Scientist: The target is a phage tail fibre protein N-terminal domain-containing protein from Bacillota.

Target sequence: MNENSVITKTRRRKLCMAASDPEKPLAVITHVAFGNGGVNGSGEPLVPLETQTALNSELARYEVESVTYPAETTARYAVTIPKDALVGEEISEAALVDSDGDVVAIKTMYPKKKDEDVSFTFEFDDEF

Starting minibinder: EERIKRVRVYLDGTIITFDASTPVFVEVEEDGDLATLVFKNRDGKVVAIYRIRKEIIRYELLNQ

The two are predicted to dock like this:
């Protein structure tokens, strides 16, 4: 089906607390982190673990520039990697990061190689 | 003839739009369940490479 993804145990705990404890509101997603540690030695996407608290090899993170809602319970987060960033890198993992700095979702993918002549805008769907 | 500098690639749960400095075109190399999309400028320089599953390939070439 899709590229490998997981909701972290950290996120599950924070959702549980936000629903049940009025003193523990849910932190909003503020960044997307990108890394090159999402594939094995053969270039196949790894299955991310829900116990992870970080990407395997983070390269950079960027502020969410917009949020849209393509469906009633789907948030779409947009971030842009500018032309002069991550040049020559092969992006194979990404994470949603909240305002507390917690990694709340992880996705692995086949590598996306970036050149200095292009910017990449990623839009990630967060479905509930 | 239009010059294409923006490409939108639709993946499951993710959309990647790239914006290039110069016009690009795509070459598709297929291998089993996978396709490699190689985006090149007119000089033959590779500006992006995406390896994706063939069954979910959808992309748009956009005039910027």
């Amino acid at each position: 089906m899709n590229e490998n993804s997981v909701i972290t145990k950290t996120r599950r705990r924070k959702l549980c607390m936000a629903a049940s404890d009025p003193e523990k509101p849910l932190a909003v997603i503020t960044h997307v982190a990108f890394g090159n540690g999402g594939v094995n030695g053969s270039g196949e996407p790894l299955v991310p673990l829900e116990t992870q608290t970080a990407l395997n090899s983070e390269l950079a993170r960027y502020e969410v520039e917009s949020v849209t809602y393509p469906a009633e319970t789907t948030a779409r987060y947009a971030v842009t990697i500018p032309k002069d960033a991550l040049v020559g890198e092969e992006i194979s993992e990404a994470a949603l990061v909240d305002s507390d700095g917690d990694v709340v979702a992880i996705k692995t993918m086949y590598p996306k190689k970036k050149d200095e002549d292009v910017s990449f805008t990623f839009e990630f769907d967060d479905e509930f | 003839e239009e010059r294409i500098k923006r490409v939108r690639v639709y993946l499951d749960g993710t959309i990647i739009t790239f914006d290039a400095s110069t016009p690009v075109f795509v070459e598709v190399e297929e291998d089993g369940d996978l396709a490699t999309l190689v985006f090149k400028n007119r000089d033959g320089k590779v500006v992006a490479i995406y390896r994706i599953r063939k069954e979910i390939i959808r992309y748009e070439l956009l005039n910027q």

All structures and effects on binding here are computed rather than measured.

Would threonine in place of the binder's Ile49 change predicted binding from the baseline, our starting design?

Colleague: No, essentially no change is predicted. Threonine, in binder strand 5, keeps the backbone hydrogen bond to target Lys113 but loses isoleucine's packing against it, and binder Val47 loses contact with target Asp115. Those contacts seem dispensable. The baseline stays.

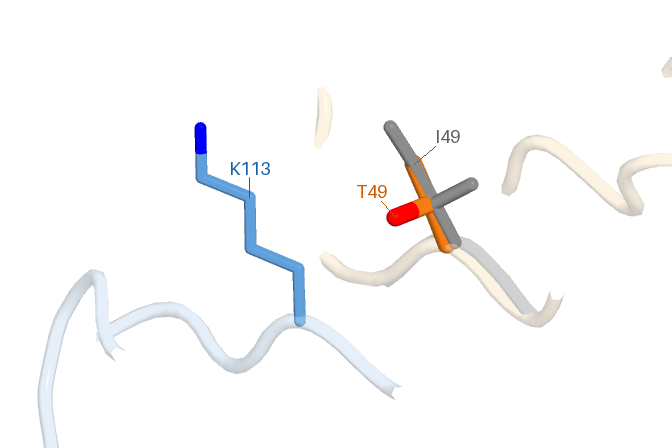
Threonine (orange) in place of binder Ile49 (gray), with target Lys113 (blue). The close-ups each come from a single predicted structure, whose polar contacts are dashed; only those that persist from model to model count as bonds in the text.

Scientist: Is the mutant with valine in place of Thr17 a weaker or stronger partner for the target?

Colleague: Weaker, by the prediction, so threonine stays. Either residue, in binder strand 2, pairs its backbone with target Thr121. Elsewhere, binder Ala48 loses contact with target Phe120, and binder Ile49 with target Lys113. Valine swaps a hydroxyl for a methyl group, but the local contacts don't explain why that matters.

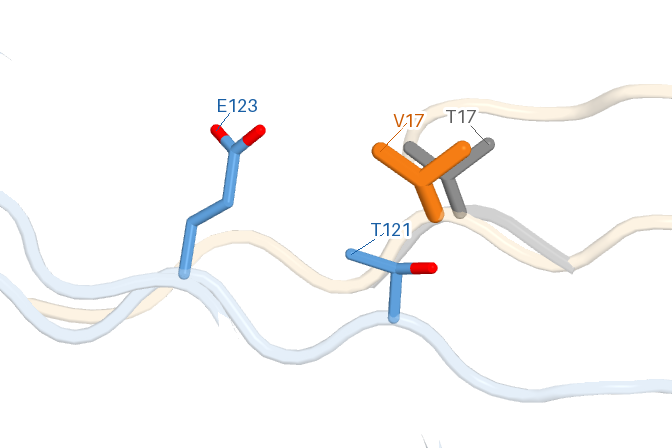
Valine in place of binder Thr17, with target Thr121 and Glu123.

Scientist: Would lysine in place of Ile15 compromise the binder's hold?

Colleague: Yes, the predicted hold is far weaker. Ile15, in strand 2, pairs its backbone with target Glu123, while the mutant cannot be placed reliably on the target. Losing a branched, strand-favoring residue may disturb that pairing, and a positive charge may sit poorly near target Arg76. Ile15 stays.

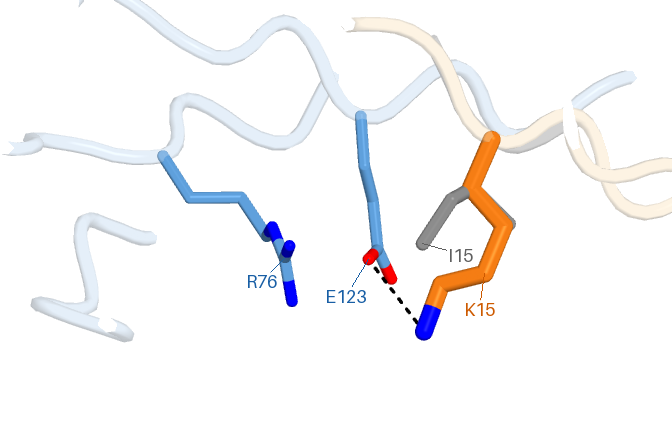
Lysine in place of binder Ile15, with target Arg76 and Glu123.

Scientist: Tell me whether the binder loses or gains affinity with aspartate in place of Phe18 and lysine in place of Ile52.

Colleague: It loses a great deal of predicted affinity, and no dependable binding arrangement emerges. Phe18, in strand 2, rests against target Val118 and Phe120, where burying a charge would probably be costly. Ile52, in strand 5, grazes target Lys112, which could repel another lysine. Either mutation could be responsible, and neither is kept.

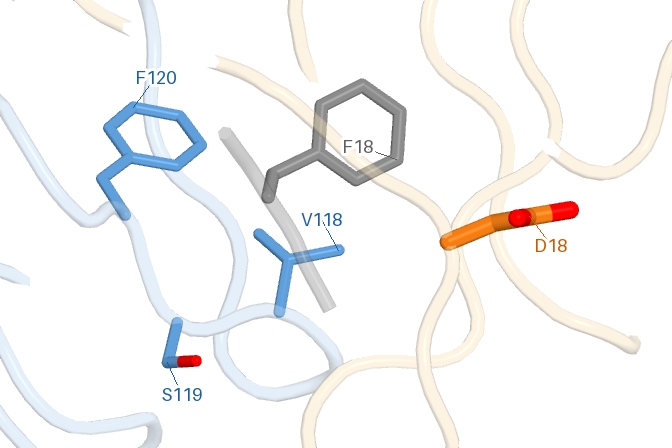
Aspartate in place of binder Phe18, laid onto the baseline's pose, with target Val118, Ser119 and Phe120.

Scientist: Would alanine in place of Leu11, with aspartate in place of Ser21, make the binder bind any differently?

Colleague: No, predicted binding is about the same, so the baseline stands. In strand 1, alanine gives up leucine's faint contact with target Lys112. In the loop, aspartate turns serine's hydrogen bond with target Lys83 into a salt bridge, but brings negative charge close to target Asp117. Backbone bonds appear at target Asp115 and Pro111 and disappear at Asp125. The gains and losses may cancel.

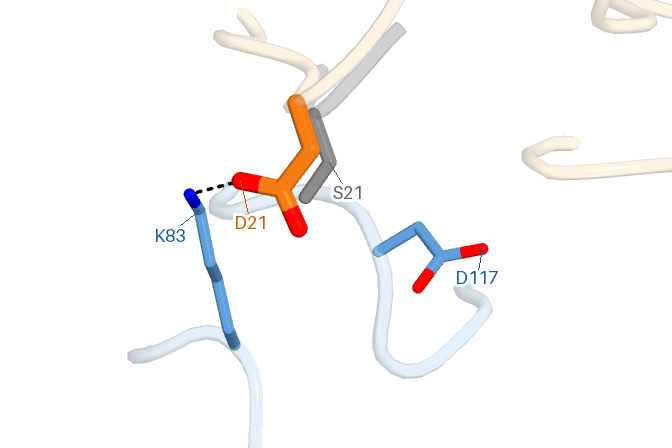
Aspartate in place of binder Ser21, with target Lys83 and Asp117.

Scientist: Does asparagine in place of Ala20 make the binder a weaker or stronger partner?

Colleague: Far weaker, according to the prediction. Ala20, at the end of strand 2, only brushes target Lys83, Asp117 and Val118. The mutant has no trustworthy modelled complex to inspect, but there may be too little room for a larger side chain. Alanine stays.

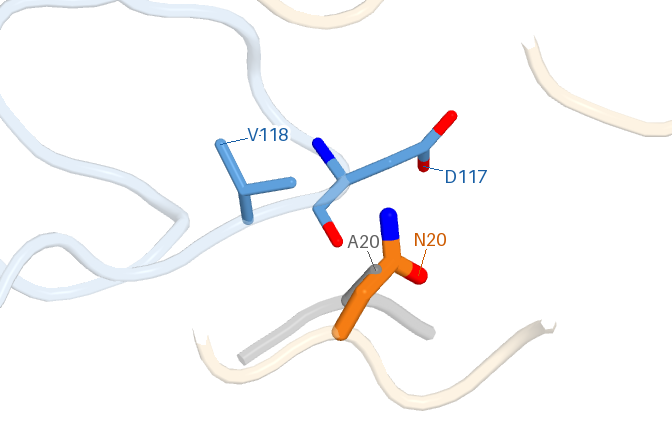
Asparagine in place of binder Ala20, with target Asp117 and Val118.

Scientist: Would threonine in place of Ala20, plus glutamine in place of Tyr50, loosen the binder's hold?

Colleague: Yes, a looser hold is expected, and both are set aside. Threonine gains packing against target Val118. Glutamine, in strand 5, stays against target Lys112 and adds a hydrogen bond to it, but lacks tyrosine's contact with target Phe120. Binder Ile16 also loses Phe120, and binder Val47 loses target Asp115 and Val118, though binder Ile15 reaches target Arg76. Poorer hydrophobic packing is a plausible cause, but neither mutation can be singled out.

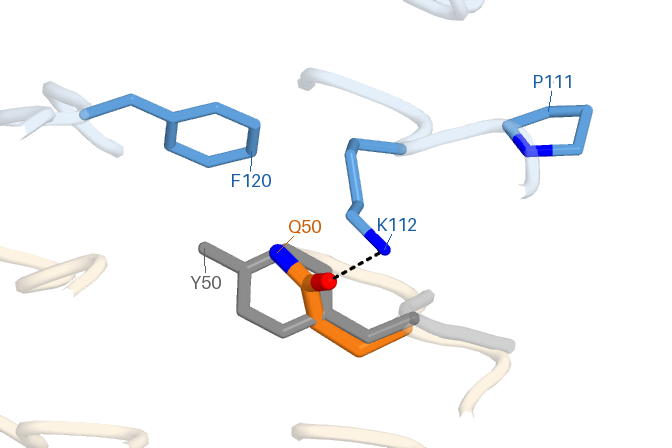
Glutamine in place of binder Tyr50, with target Pro111, Lys112 and Phe120.

Scientist: Does the binder lose or gain affinity with threonine in place of Ile49 and isoleucine in place of Tyr50?

Colleague: It gains predicted affinity, and this mutant becomes the baseline. Thr49 keeps only the backbone bond to target Lys113, while Ile50 lies against target Lys112 without tyrosine's reach to Phe120. New hydrogen bonds join binder Gly13, Thr14 and Val47 to target Lys107, Glu3 and Asp115, respectively. Since Thr49 alone makes little difference, Ile50 probably drives the gain, perhaps because a compact, strand-favoring side chain lets the neighboring backbone settle.

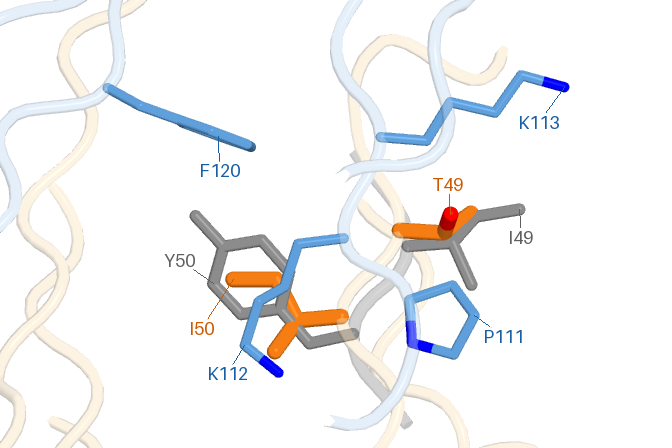
Threonine in place of binder Ile49 and isoleucine in place of Tyr50, with target Pro111, Lys112, Lys113 and Phe120.

Scientist: Would valine in place of Phe18 leave the binder binding any differently from this baseline?

Colleague: Yes, it is predicted to bind more strongly, and Val18 joins the baseline. Like phenylalanine, valine meets target Val118 and Phe120, so this patch seems to need a hydrophobic group but not a large ring. Target Glu123 gains a salt bridge with binder Arg8 and packing with binder Ile15, and binder Ala48 reaches target Lys114. Hydrogen bonds from binder Gly13, Thr14 and Arg53 to target Lys107, Glu3 and Asn2 are lost, suggesting a shift in how the binder sits.

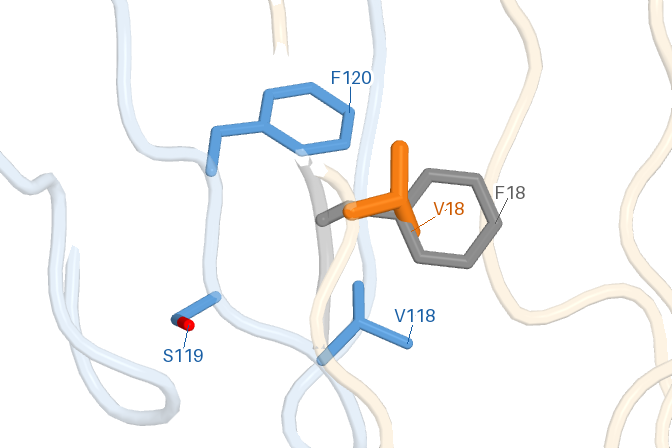
Valine in place of binder Phe18, with target Val118, Ser119 and Phe120.

Scientist: Is the mutant with aspartate in place of Ile52 a weaker or stronger partner?

Colleague: Stronger, as modelled, so Asp52 is carried forward. Isoleucine only skims target Tyr110 and Lys112, whereas aspartate forms a salt bridge with that lysine. Binder Ile50 also gains contact with target Phe120. Pairing opposite charges where a hydrophobic side chain does little is the likely benefit.

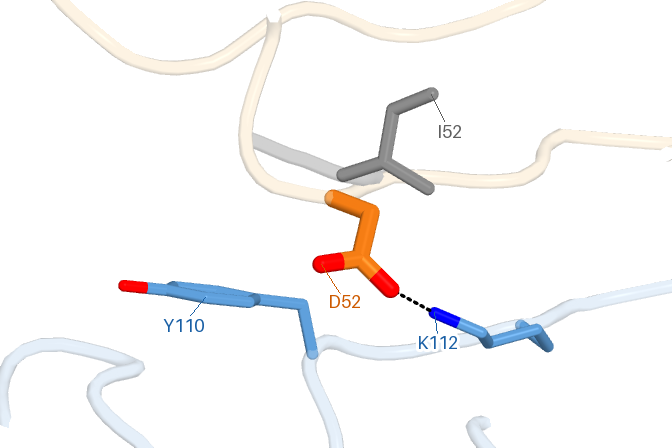
Aspartate in place of binder Ile52, with target Tyr110 and Lys112.

Scientist: Would glutamate in place of Thr17 compromise the binder's hold?

Colleague: Unlikely; the predicted hold stays about the same, and Thr17 remains. The backbone bond to target Thr121 persists, although glutamate puts a like charge near target Glu123. With glutamate tolerated and valine unfavorable on an earlier baseline, this position may prefer a polar side chain.

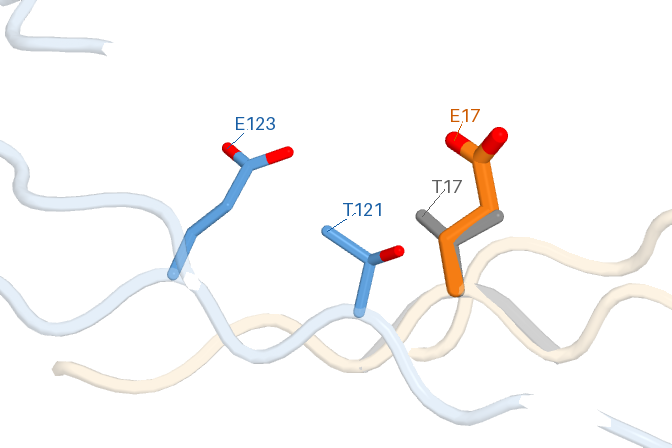
Glutamate in place of binder Thr17, with target Thr121 and Glu123.

Scientist: Tell me whether threonine in place of Ile16, with asparagine in place of Arg51, lowers or raises the binder's affinity.

Colleague: Predicted affinity falls, so neither is kept. Ile16, in strand 2, nestles against target Lys112, Phe120 and Phe122, while threonine retains only the phenylalanines. Asn51, in strand 5, preserves arginine's contacts with target Tyr110 and Pro111 but loses its backbone hydrogen bond to Lys112. Binder Asp52 also loses its salt bridge, Ile50 its contact with target Phe120, and Thr14 its hydrogen bond to target Lys107. Disruption around Lys112 may explain the drop, though either mutation could cause it.

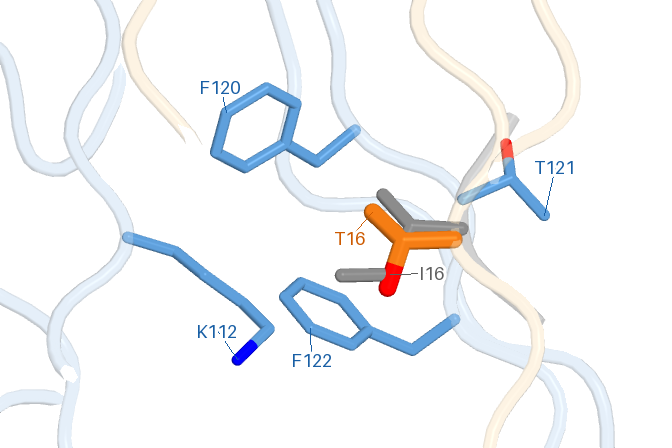
Threonine in place of binder Ile16, with target Lys112, Phe120, Thr121 and Phe122.

Scientist: Would isoleucine in place of Thr14 change how strongly the binder binds?

Colleague: No, computed binding is essentially unchanged. Thr14, in strand 2, hydrogen-bonds to target Lys107 and leans on Phe124. Isoleucine gives up that bond for broader packing against target Lys107, Met109, Phe122 and Phe124. It looks like an even trade, and threonine stays.

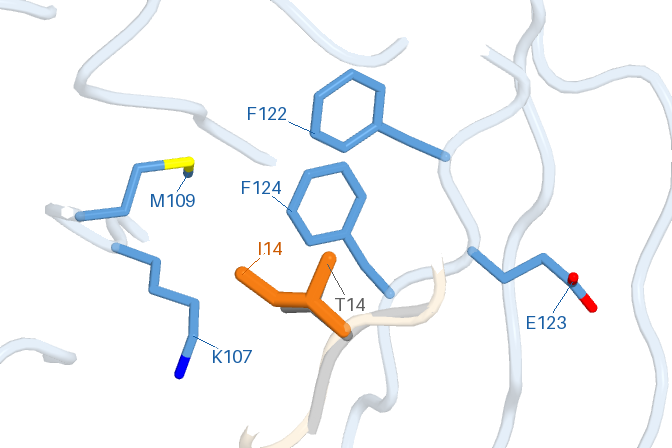
Isoleucine in place of binder Thr14, with target Lys107, Met109, Phe122, Glu123 and Phe124.

Scientist: Is the binder a weaker or stronger partner with asparagine in place of Val47?

Colleague: Neither, by the prediction, so the baseline holds. Both residues, in strand 5, pair with the backbone of target Asp115 and sit against Asp115 and Val118. Asparagine adds a hydrogen bond to Asp115, which may offset losing valine's contact with target Asp117.

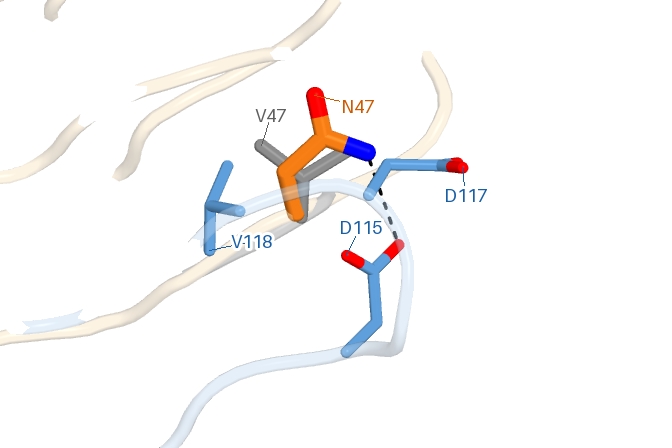
Asparagine in place of binder Val47, with target Asp115, Asp117 and Val118.

Scientist: Would phenylalanine in place of Asp19 and valine in place of Leu34 weaken the binder's hold?

Colleague: Probably not; the modelled hold is much the same, and neither is adopted. Position 19, in strand 2, still meets target Ser119 through its backbone, which may be why such a different side chain is tolerated. In strand 4, valine touches target Tyr110 as leucine does.

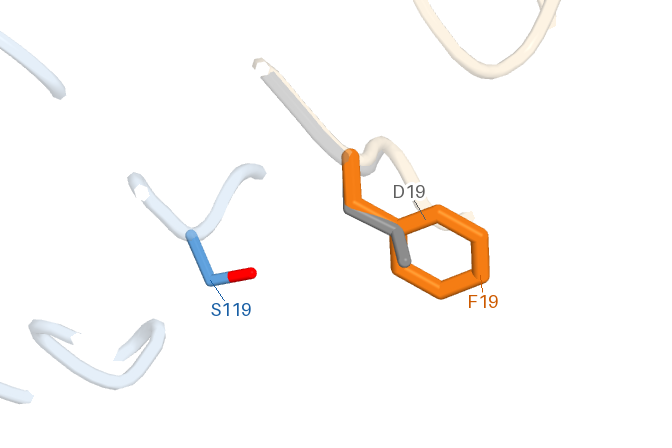
Phenylalanine in place of binder Asp19, with target Ser119.

Scientist: Does the binder lose or gain affinity with valine in place of Thr14?

Colleague: Neither gain nor loss is predicted, and Thr14 remains. Valine keeps the contact with target Phe124 and replaces the hydrogen bond to Lys107 with packing, while binder Ile15 stops packing against target Glu123. As with isoleucine, nonpolar contact seems able to stand in for the hydroxyl.

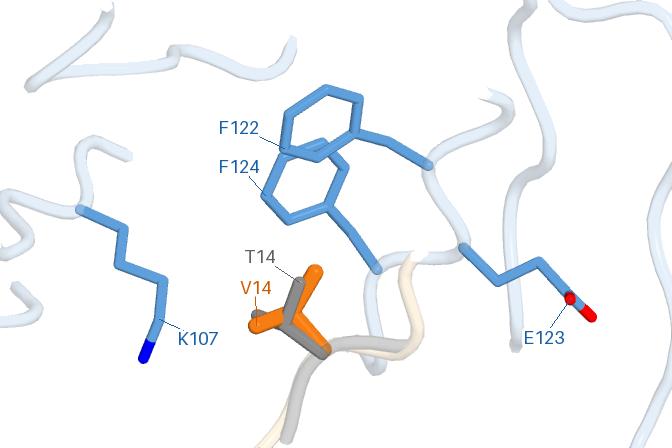
Valine in place of binder Thr14, with target Lys107, Phe122, Glu123 and Phe124.

Scientist: Would serine in place of Ala20 leave the binder binding any differently?

Colleague: No, about the same binding is expected, so alanine stays. Serine makes similarly glancing contact with target Lys83, Asp117 and Val118, though binder Ser21 loses its side-chain hydrogen bond to the Asp117 backbone. Set beside asparagine, this suggests that size matters more than polarity here.

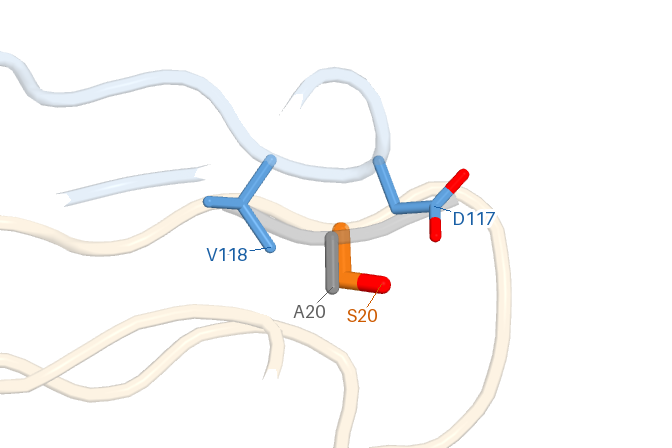
Serine in place of binder Ala20, with target Asp117 and Val118.

Scientist: Which design comes out best overall?

Colleague: The one carrying Val18, Thr49, Ile50 and Asp52. It is predicted to bind far better than the start, with a confidently modelled interface.

Its sequence: EERIKRVRVYLDGTIITVDASTPVFVEVEEDGDLATLVFKNRDGKVVATIRDRKEIIRYELLNQ

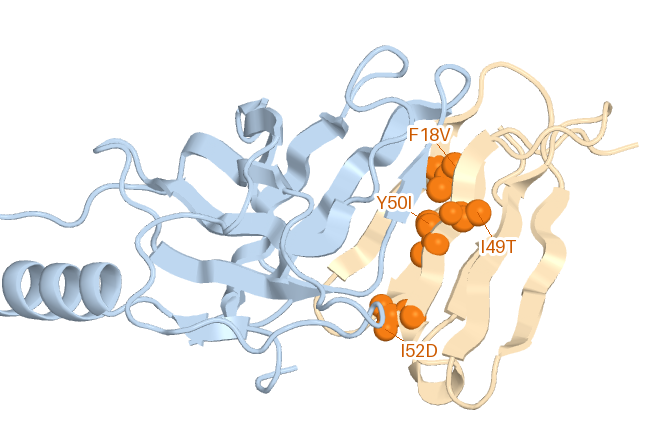
The whole final complex, with the target pale blue, the binder pale orange and side chains that differ from the start as orange spheres.

Scientist: What does this target want from a binder?

Colleague: The predictions favor backbone pairing along binder strand 2, with target Ser119, Thr121 and Glu123, and along strand 5, with target Pro111, Lys113 and Asp115. Between these, they favor branched hydrophobic side chains at binder positions 16, 18 and 50, covering target Val118, Phe120 and Phe122, although the evidence for 16 and 50 comes from paired mutations. They also favor aspartate at binder position 52, opposite target Lys112, a small residue at 20 and probably a polar one at 17. Binder positions 14, 47 and 49 accept either polar or hydrophobic residues among those tried.

The predictions argue against lysine at binder position 15, valine at 17 and asparagine at 20. They also disfavor aspartate at 18 with lysine at 52, threonine at 20 with glutamine at 50, and threonine at 16 with asparagine at 51. Each of those pairs puts a polar group at the target's hydrophobic patch, which suggests keeping that patch covered with nonpolar side chains and placing complementary charge at its edge.